The target is a BON domain-containing protein from Pontibacter, and the sequence shown may be one domain of it. The binder is a nanobody, a single antibody domain that reaches its target mainly through three loops, CDR1, CDR2 and CDR3.

Target sequence: MGKRQIRIYRNQLADHLPDLLQQLTVQVVLRNRVVVQGVLQHVSVQELELLDGRRHKHTIPVPEVEEVIYDIEAPY

Starting nanobody: EVQLVESGGGQVETGGSLRLSCQASGSTDSINRMAWFRQRPGKEREFVATIEVKYGSTTYGSSVKGRFTISRDNAKSTVYLQMNSLKPEDTAVYYCYAISDTRKSWGQGTQVTVSS

Co-folded model of the target and the binder:
């Protein structure tokens, strides 16, 4: 009925690349607790690229990622 | 605003080939990636292939890897899906999909039917 939050941990990223490739905006939580939110530009098993709200590009190696979070609409 | 129109669907025998096209129009300069999805009868829509506009990187679903190839003509804002070694289980409606900086867009779909 509303939005549902999906969390993908670092060790699950490779299995969920198709799901991530469908998303516009994601939040990337780094292992140092920093959160980068932005438009997903590139996804691979080695790295992610995001363009944040200030148009700054972030290239994040997968080993530095703790989890990736995005919202989907509930099916109802 | 991005509009997507698929073409190239049809009927083909097992082992045959088809090439699907998807023409994007409207605000195409902001497209980050384009993809193909399909919906087989009685199944949920599933991922087939994607291509990143900037890097040209491609990703394939496991059931089509090695048989299907996604490619893009940057000058025409067109993405293609070359489908080889087709099987009856490839029968589905194939949808074009695009993500830009601001929105997701879906085409209306094109039917592919693979007869045994």
């Amino acid at each position: 009925m509303g939005k549902r939050q999906i969390r993908i941990y670092r060790n699950q990223l490779a299995d969920h690349l198709p799901d991530l490739l469908q998303q516009l905006t994601v939040q990337v939580v780094l292992r140092n607790r920093v959160v980068v939110q932005g438009v997903l530009q590139h996804v691979s098993v080695q790295e992610l690229e995001l363009l944040d709200g200030r148009r700054h590009k972030h290239t994040i190696p997968v080993p530095e990622v703790e989890e990736v979070i995005y919202d989907i609409e509930a099916p109802y | 605003e991005v509009q997507l129109v698929e073409s190239g669907g049809g009927q083909v025998e097992t082992g045959g080939s088809l090439r699907l096209s998807c023409q994007a129009s409207g605000s195409t300069d902001s497209i980050n990636r384009m993809a193909w999805f399909r919906q087989r009868p009685g199944k949920e829509r599933e991922f087939v292939a994607t291509i990143e506009v900037k890097y040209g990187s491609t990703t394939y679903g496991s059931s089509v890897k090695g048989r299907f190839t996604i490619s893009r003509d940057n000058a025409k804002s067109t993405v293609y899906l070359q489908m080889n070694s087709l099987k009856p289980e490839d029968t589905a409606v194939y949808y074009c999909y695009a993500i830009s900086d601001t929105r997701k867009s879906w085409g209306q779909g094109t039917q592919v039917t693979v007869s045994s």

Residue numbers simply count along each chain shown, so the nanobody numbers don't follow an antibody numbering scheme.

The site on the target combines a greasy helical patch (Leu17, Pro18, Leu21, with Gln22 beside them), the loop residues Gln23 and Leu24, and a more polar strand region running from Val39 to Val43, with Glu49, Leu51 and Lys57 nearby. In the starting design, CDR1 Arg33 hydrogen-bonds to the backbone of target Leu21, Gln23 and Leu40. CDR2 Glu52 and Tyr55 meet His42, while CDR3 Tyr97, Ile99 and Lys104 cover the Gln22 to Leu24 stretch. Framework residues Phe37 and Phe47 add contacts with Gln22 and Pro18.

Both the structures and the outcomes described here come from computation, not from binding experiments. Each variant is compared with the baseline, the best design so far.

The first variant, S100M/T102S, changes two CDR3 residues, and its predicted binding is much weaker. In the baseline, Ser100 and Thr102 both sit at the edge of the interface, making only slight contact with target Leu24. With the mutations, the model no longer settles on a reliable placement. A long, greasy methionine may fit poorly where a small polar residue sat, but the pair can't be separated. The baseline stays.

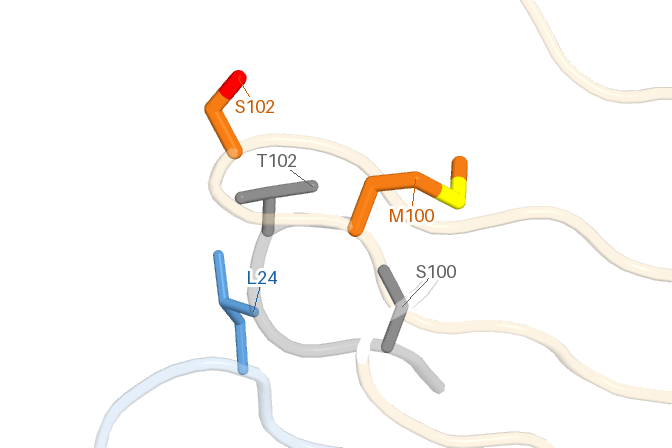
Close-up of S100M/T102S near target Leu24, with the old side chains gray, the new ones orange and the target residue blue. Here and below, any dashes link polar atoms that lie close in one sampled model; the discussion ignores those that don't recur across predictions.

Next comes S57R/Y97K, one mutation in CDR2 and one in CDR3. The modelled interaction gets much weaker. Ser57 only grazes target His42, but Tyr97 lies against Gln22 and hydrogen-bonds to its backbone. No dependable pose remains to show what the new residues do. Lysine lacks tyrosine's aromatic ring, which may cost contact at Gln22, though Arg57 could share the blame. The baseline is unchanged.

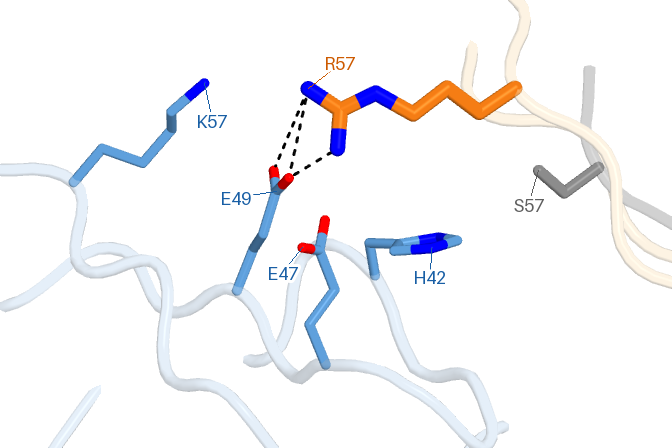
Close-up of S57R with target residues His42, Glu47, Glu49 and Lys57.

D101M/T102P again alters CDR3, and the modelled interface deteriorates badly. Asp101 forms a salt bridge with target Arg55, while Thr102 touches Leu24 lightly. Methionine carries no charge, so it can't keep that salt bridge, a likely part of the loss. Proline also stiffens the loop, and the model gives no trustworthy pose to weigh the two effects. The baseline holds.

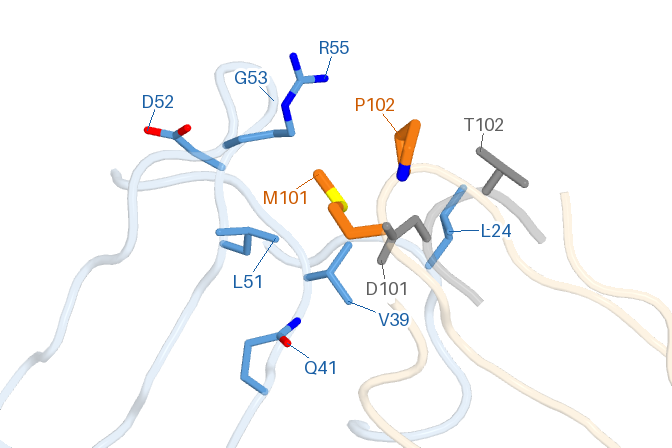
Close-up of D101M/T102P with target residues Leu24, Val39, Gln41, Leu51, Asp52, Gly53 and Arg55.

K104R is a single mutation near the end of CDR3, and it is expected to hurt. Lys104 rests against target Gln23 and Leu24. Arginine keeps the positive charge, so charge alone doesn't explain the result; its bulkier head group may not fit this version of the interface. The placement is too uncertain to say more, and the baseline stays.

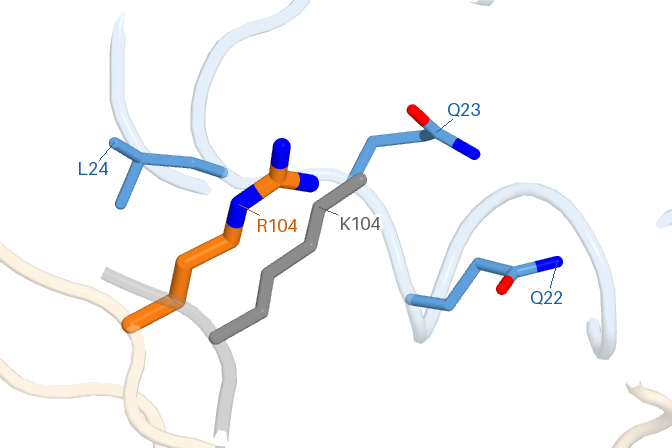
Close-up of K104R with target residues Gln22, Gln23 and Leu24.

With Y97L/I99G, two CDR3 side chains shrink, and predicted binding is far weaker. Tyr97 contacts Gln22 and hydrogen-bonds to its backbone, while Ile99 packs against Gln22 and Leu24. Leucine can't make tyrosine's side-chain hydrogen bond, and glycine has no side chain to cover the greasy surface. Either loss could matter, and the new pose is unreliable. Nothing carries forward.

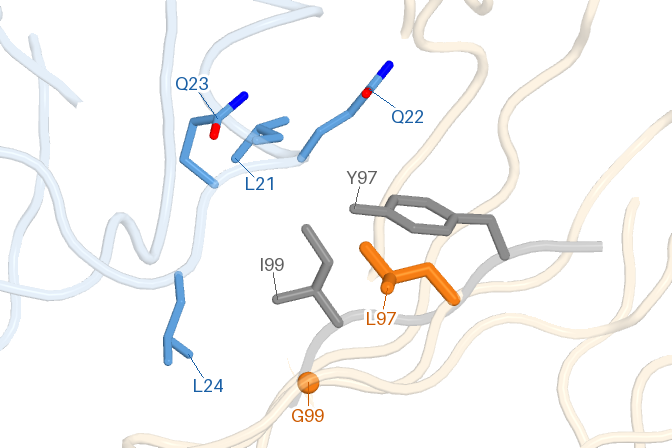
Close-up of Y97L/I99G with target residues Leu21, Gln22, Gln23 and Leu24.

T50M/Y97Q pairs a CDR2 mutation with one in CDR3, and the modelled interface improves. Thr50 touches Leu21; Met50 reaches both Leu21 and Gln22. Gln97, by contrast, loses Tyr97's contacts with Gln22 and gains no steady partner. Around them, Phe47 now packs on Gln22, Glu52 on Leu21 and Thr59 on Pro18. Methionine's longer greasy side chain suits Leu21, a plausible source of the gain, but the pair doesn't isolate it. Both mutations enter the baseline.

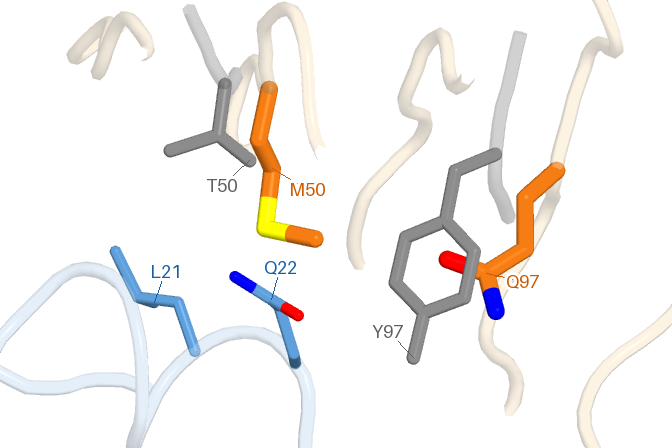
Close-up of T50M/Y97Q with target residues Leu21 and Gln22.

On this new baseline, I99Q/K104R makes the modelled interaction much weaker. Ile99 packs on Gln22, and Lys104 now hydrogen-bonds to the backbone of Gln22 while touching Gln23. Glutamine is polar where isoleucine was greasy, which may weaken packing, but the arginine change came with it. The model finds no firm pose, and the baseline remains.

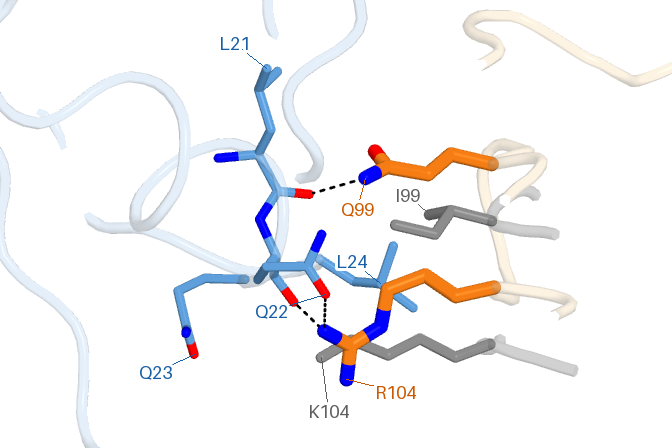
Close-up of I99Q/K104R with target residues Leu21, Gln22, Gln23 and Leu24.

Y55V, a single CDR2 mutation, is expected to hurt. Tyr55 packs against His42 and Glu49 and hydrogen-bonds to Glu49. Val55 keeps only a slight touch on His42. The smaller side chain has neither the ring nor the hydroxyl group, so losing both packing and a hydrogen bond is a reasonable explanation. Tyr55 stays in the baseline.

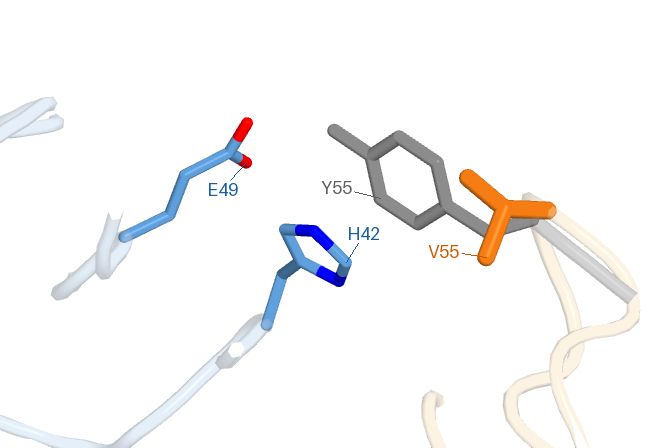
Close-up of Y55V with target residues His42 and Glu49.

R33Y/K104R joins a CDR1 mutation to one in CDR3, and predicted binding is weaker. Arg33's hydrogen bonds to the backbone of Leu21, Gln23 and Leu40 disappear; Tyr33 packs on Leu21 and His42 instead. Arg104 hydrogen-bonds to the backbone of Leu21. The whole pose shifts, bringing Met50 against Leu17 and Pro18 but costing Phe47 its contact with Gln22 and Glu52 its contact with Leu21. The lost hydrogen bonds may outweigh the new packing. Neither mutation is kept.

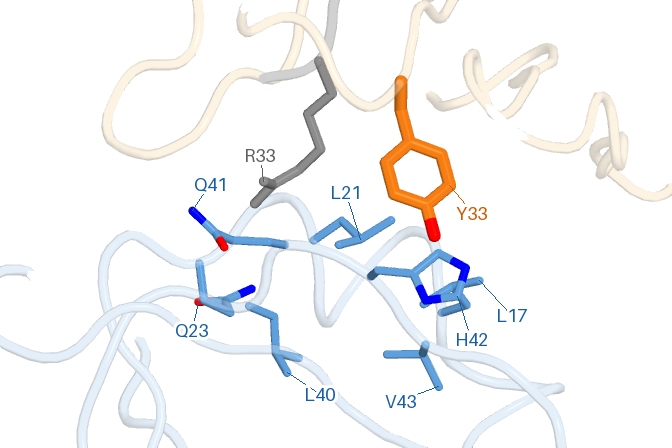
Close-up of R33Y with target residues Leu17, Leu21, Gln23, Leu40, Gln41, His42 and Val43.

R33Y/Q97Y puts tyrosine at both positions, and the modelled interface deteriorates sharply. Tyr33 packs on Leu21 and His42 and hydrogen-bonds to the backbone of Val43, while Tyr97 hydrogen-bonds to the backbone of Leu21. The pose moves again: Phe47 loses Gln22, Glu52 loses Leu21, and Tyr55 loses its hydrogen bond to Glu49. Those losses may contribute, but the contacts don't fully explain so large a drop. The baseline stands.

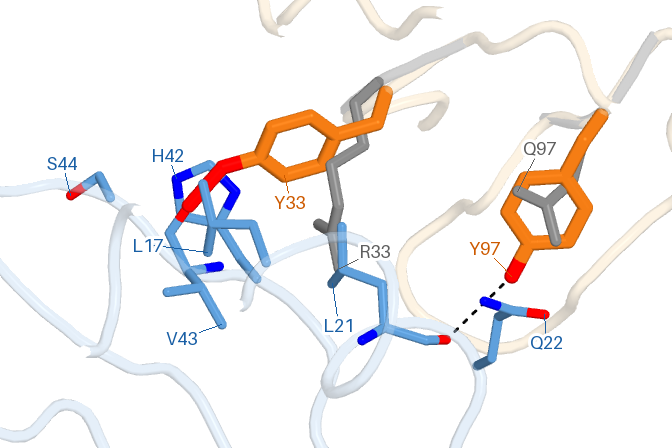
Close-up of R33Y/Q97Y, with the old binder laid onto the new pose, and target residues Leu17, Leu21, Gln22, His42, Val43 and Ser44.

For R33Y/I99Q, predicted binding is again far weaker. The baseline has Arg33 hydrogen-bonded along the target backbone and Ile99 packed on Gln22. This time the model offers no clear pose for either replacement. Trading isoleucine for polar glutamine may again cost greasy contact, but its effect can't be separated from that of Tyr33. The baseline is kept.

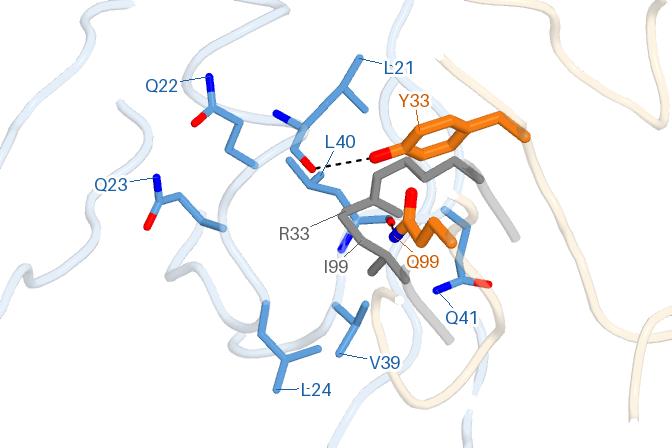
Close-up of R33Y/I99Q with target residues Leu21, Gln22, Gln23, Leu24, Val39, Leu40 and Gln41.

R33Y/M50T combines the CDR1 tyrosine with a return to threonine in CDR2, and it is expected to help. Tyr33 packs on Leu21 and hydrogen-bonds to the backbone of Val43, replacing Arg33's bonds elsewhere. Thr50 only grazes Leu21, giving up Met50's broader contact. Nearby, Asn32 packs on Gln41, Thr59 moves from Pro18 to Leu17, and Gln97 gains a hydrogen bond to Gln22. The smaller threonine may leave room for Tyr33 to settle, though only the combination is shown to work. Both mutations join the baseline, which retains Gln97.

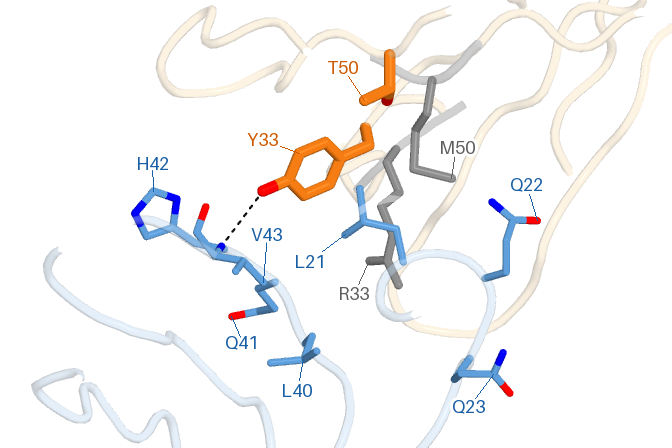
Close-up of R33Y/M50T with target residues Leu21, Gln22, Gln23, Leu40, Gln41, His42 and Val43.

E52S tests a single CDR2 position, and the modelled interaction becomes much weaker. Glu52 packs on His42 and hydrogen-bonds to it. Serine is shorter and uncharged, so it probably can't replace that contact, although no reliable pose shows what it does instead. Glu52 stays.

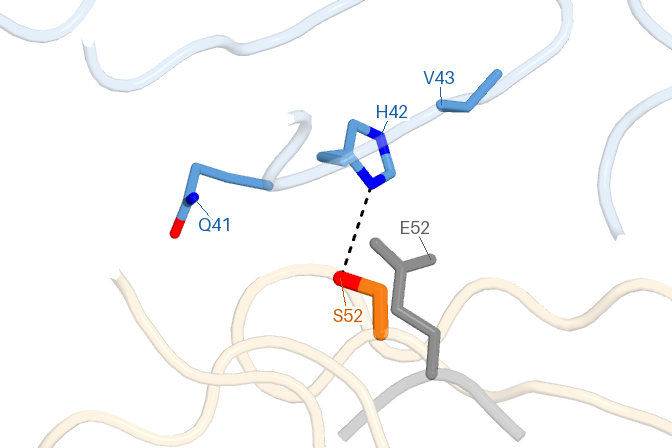
Close-up of E52S with target residues Gln41, His42 and Val43.

K104R now appears alone on the updated baseline, and the modelled interface improves. Lys104 packs on Gln22 and hydrogen-bonds to its backbone. Arg104 hydrogen-bonds to the backbone of both Leu21 and Gln23 and packs on Leu24. Arginine can form more hydrogen bonds than lysine, which fits this gain, but the same swap did worse on the starting design, so its value seems to depend on the surrounding interface. Arg104 enters the baseline.

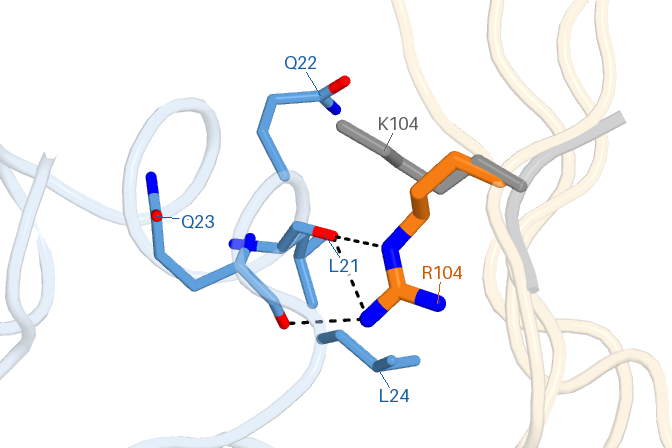
Close-up of K104R with target residues Leu21, Gln22, Gln23 and Leu24.

Y33N/R104Q changes CDR1 and CDR3 together, and predicted binding is far weaker. Tyr33 packs on Leu21 and bonds to the Val43 backbone; Arg104 supplies the contacts just described. Asparagine lacks the aromatic ring, and glutamine lacks the positive charge. Either change could be costly, and the model can't place the variant with confidence. The baseline keeps both residues.

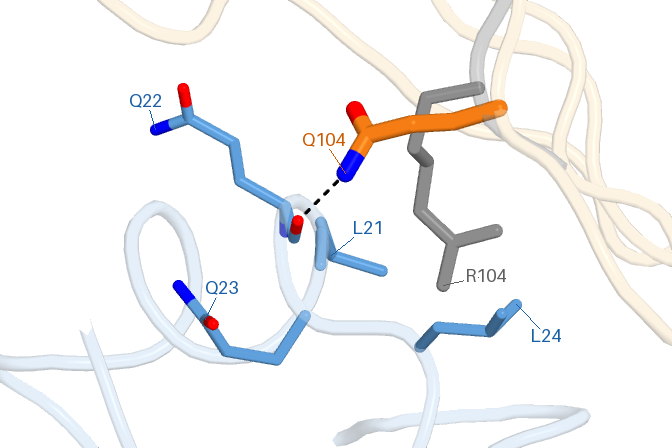
Close-up of R104Q with target residues Leu21, Gln22, Gln23 and Leu24.

With Q97N/T102I, both mutations fall in CDR3, and the modelled interface deteriorates badly. Gln97 hydrogen-bonds to Gln22, while Thr102 barely meets Leu24. Asparagine is shorter and may not reach Gln22 as well; isoleucine adds grease at the rim without any clear gain. The pose is uncertain and the two effects stay entangled. The baseline doesn't move.

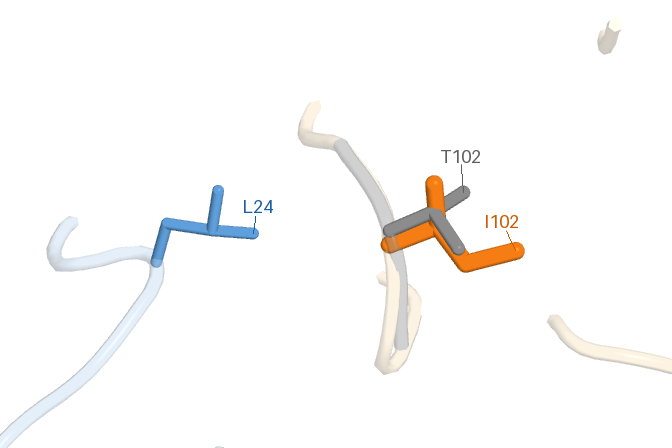
Close-up of T102I near target Leu24, with the variant laid onto the earlier design's pose.

Y33D replaces the CDR1 tyrosine alone, and it is expected to hurt severely. Tyr33's packing on Leu21 and its hydrogen bond to the Val43 backbone are at stake. Aspartate is small and negatively charged, a poor match for greasy Leu21, which likely explains much of the loss. No dependable pose emerges, and Tyr33 remains.

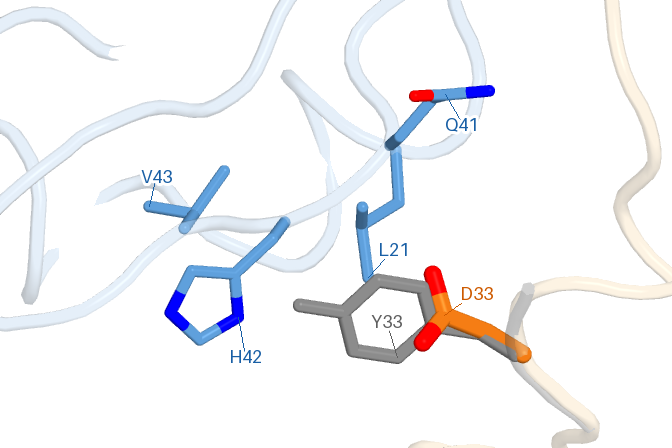
Close-up of Y33D, laid onto the earlier design's pose, with target residues Leu21, Gln41, His42 and Val43.

The overall best is therefore the design that gained Arg104 on top of Tyr33, Thr50 and Gln97. It differs from the start by R33Y/Y97Q/K104R, and its predicted binding is far stronger than the starting design's.

Final nanobody: EVQLVESGGGQVETGGSLRLSCQASGSTDSINYMAWFRQRPGKEREFVATIEVKYGSTTYGSSVKGRFTISRDNAKSTVYLQMNSLKPEDTAVYYCQAISDTRRSWGQGTQVTVSS

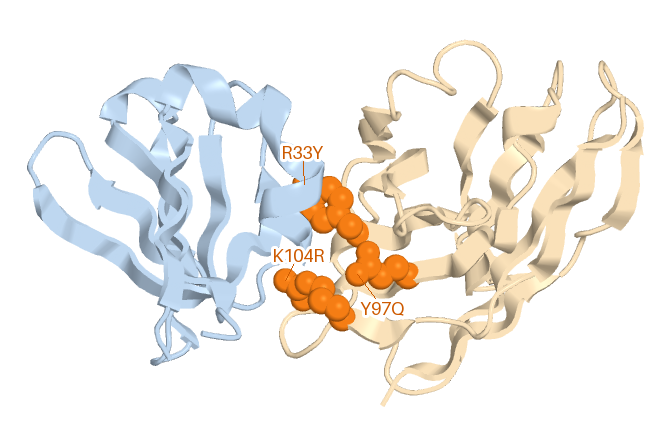
The whole final complex, with the target pale blue, the binder pale orange and the side chains that differ from the start shown as orange spheres.

What the predictions favor is a binder that covers the greasy helix while answering the polar groups around it. In CDR1, position 33 favors tyrosine when position 50 is threonine: it packs on Leu21 and hydrogen-bonds to the Val43 backbone. Tyrosine fared poorly in the combinations tried with Met50, and aspartate at 33 looks clearly unsuitable.

In CDR2, keep Glu52 for His42 and an aromatic residue at 55; the single mutations to serine and valine both weakened the modelled interaction. Position 50 depends on its neighbors, since methionine and threonine each appeared in an improving pair. Lys54 sits near target Lys57, a like-charge pairing that might be worth relieving, but no variant tests it.

In CDR3, position 104 favors arginine once Tyr33, Thr50 and Gln97 are in place, where it reaches the backbone of Leu21 and Gln23. Gln97 works in that setting by bonding to Gln22. A greasy residue at 99 seems preferable to glycine or glutamine, and an acidic one at 101 seems worth keeping, but those replacements were tried only in pairs. The same caution applies to Ser100 and Thr102, where every pair tried did much worse. The broad lesson is to avoid stripping away aromatic, greasy or charged contacts without a replacement, and to retest a mutation when its neighbors change.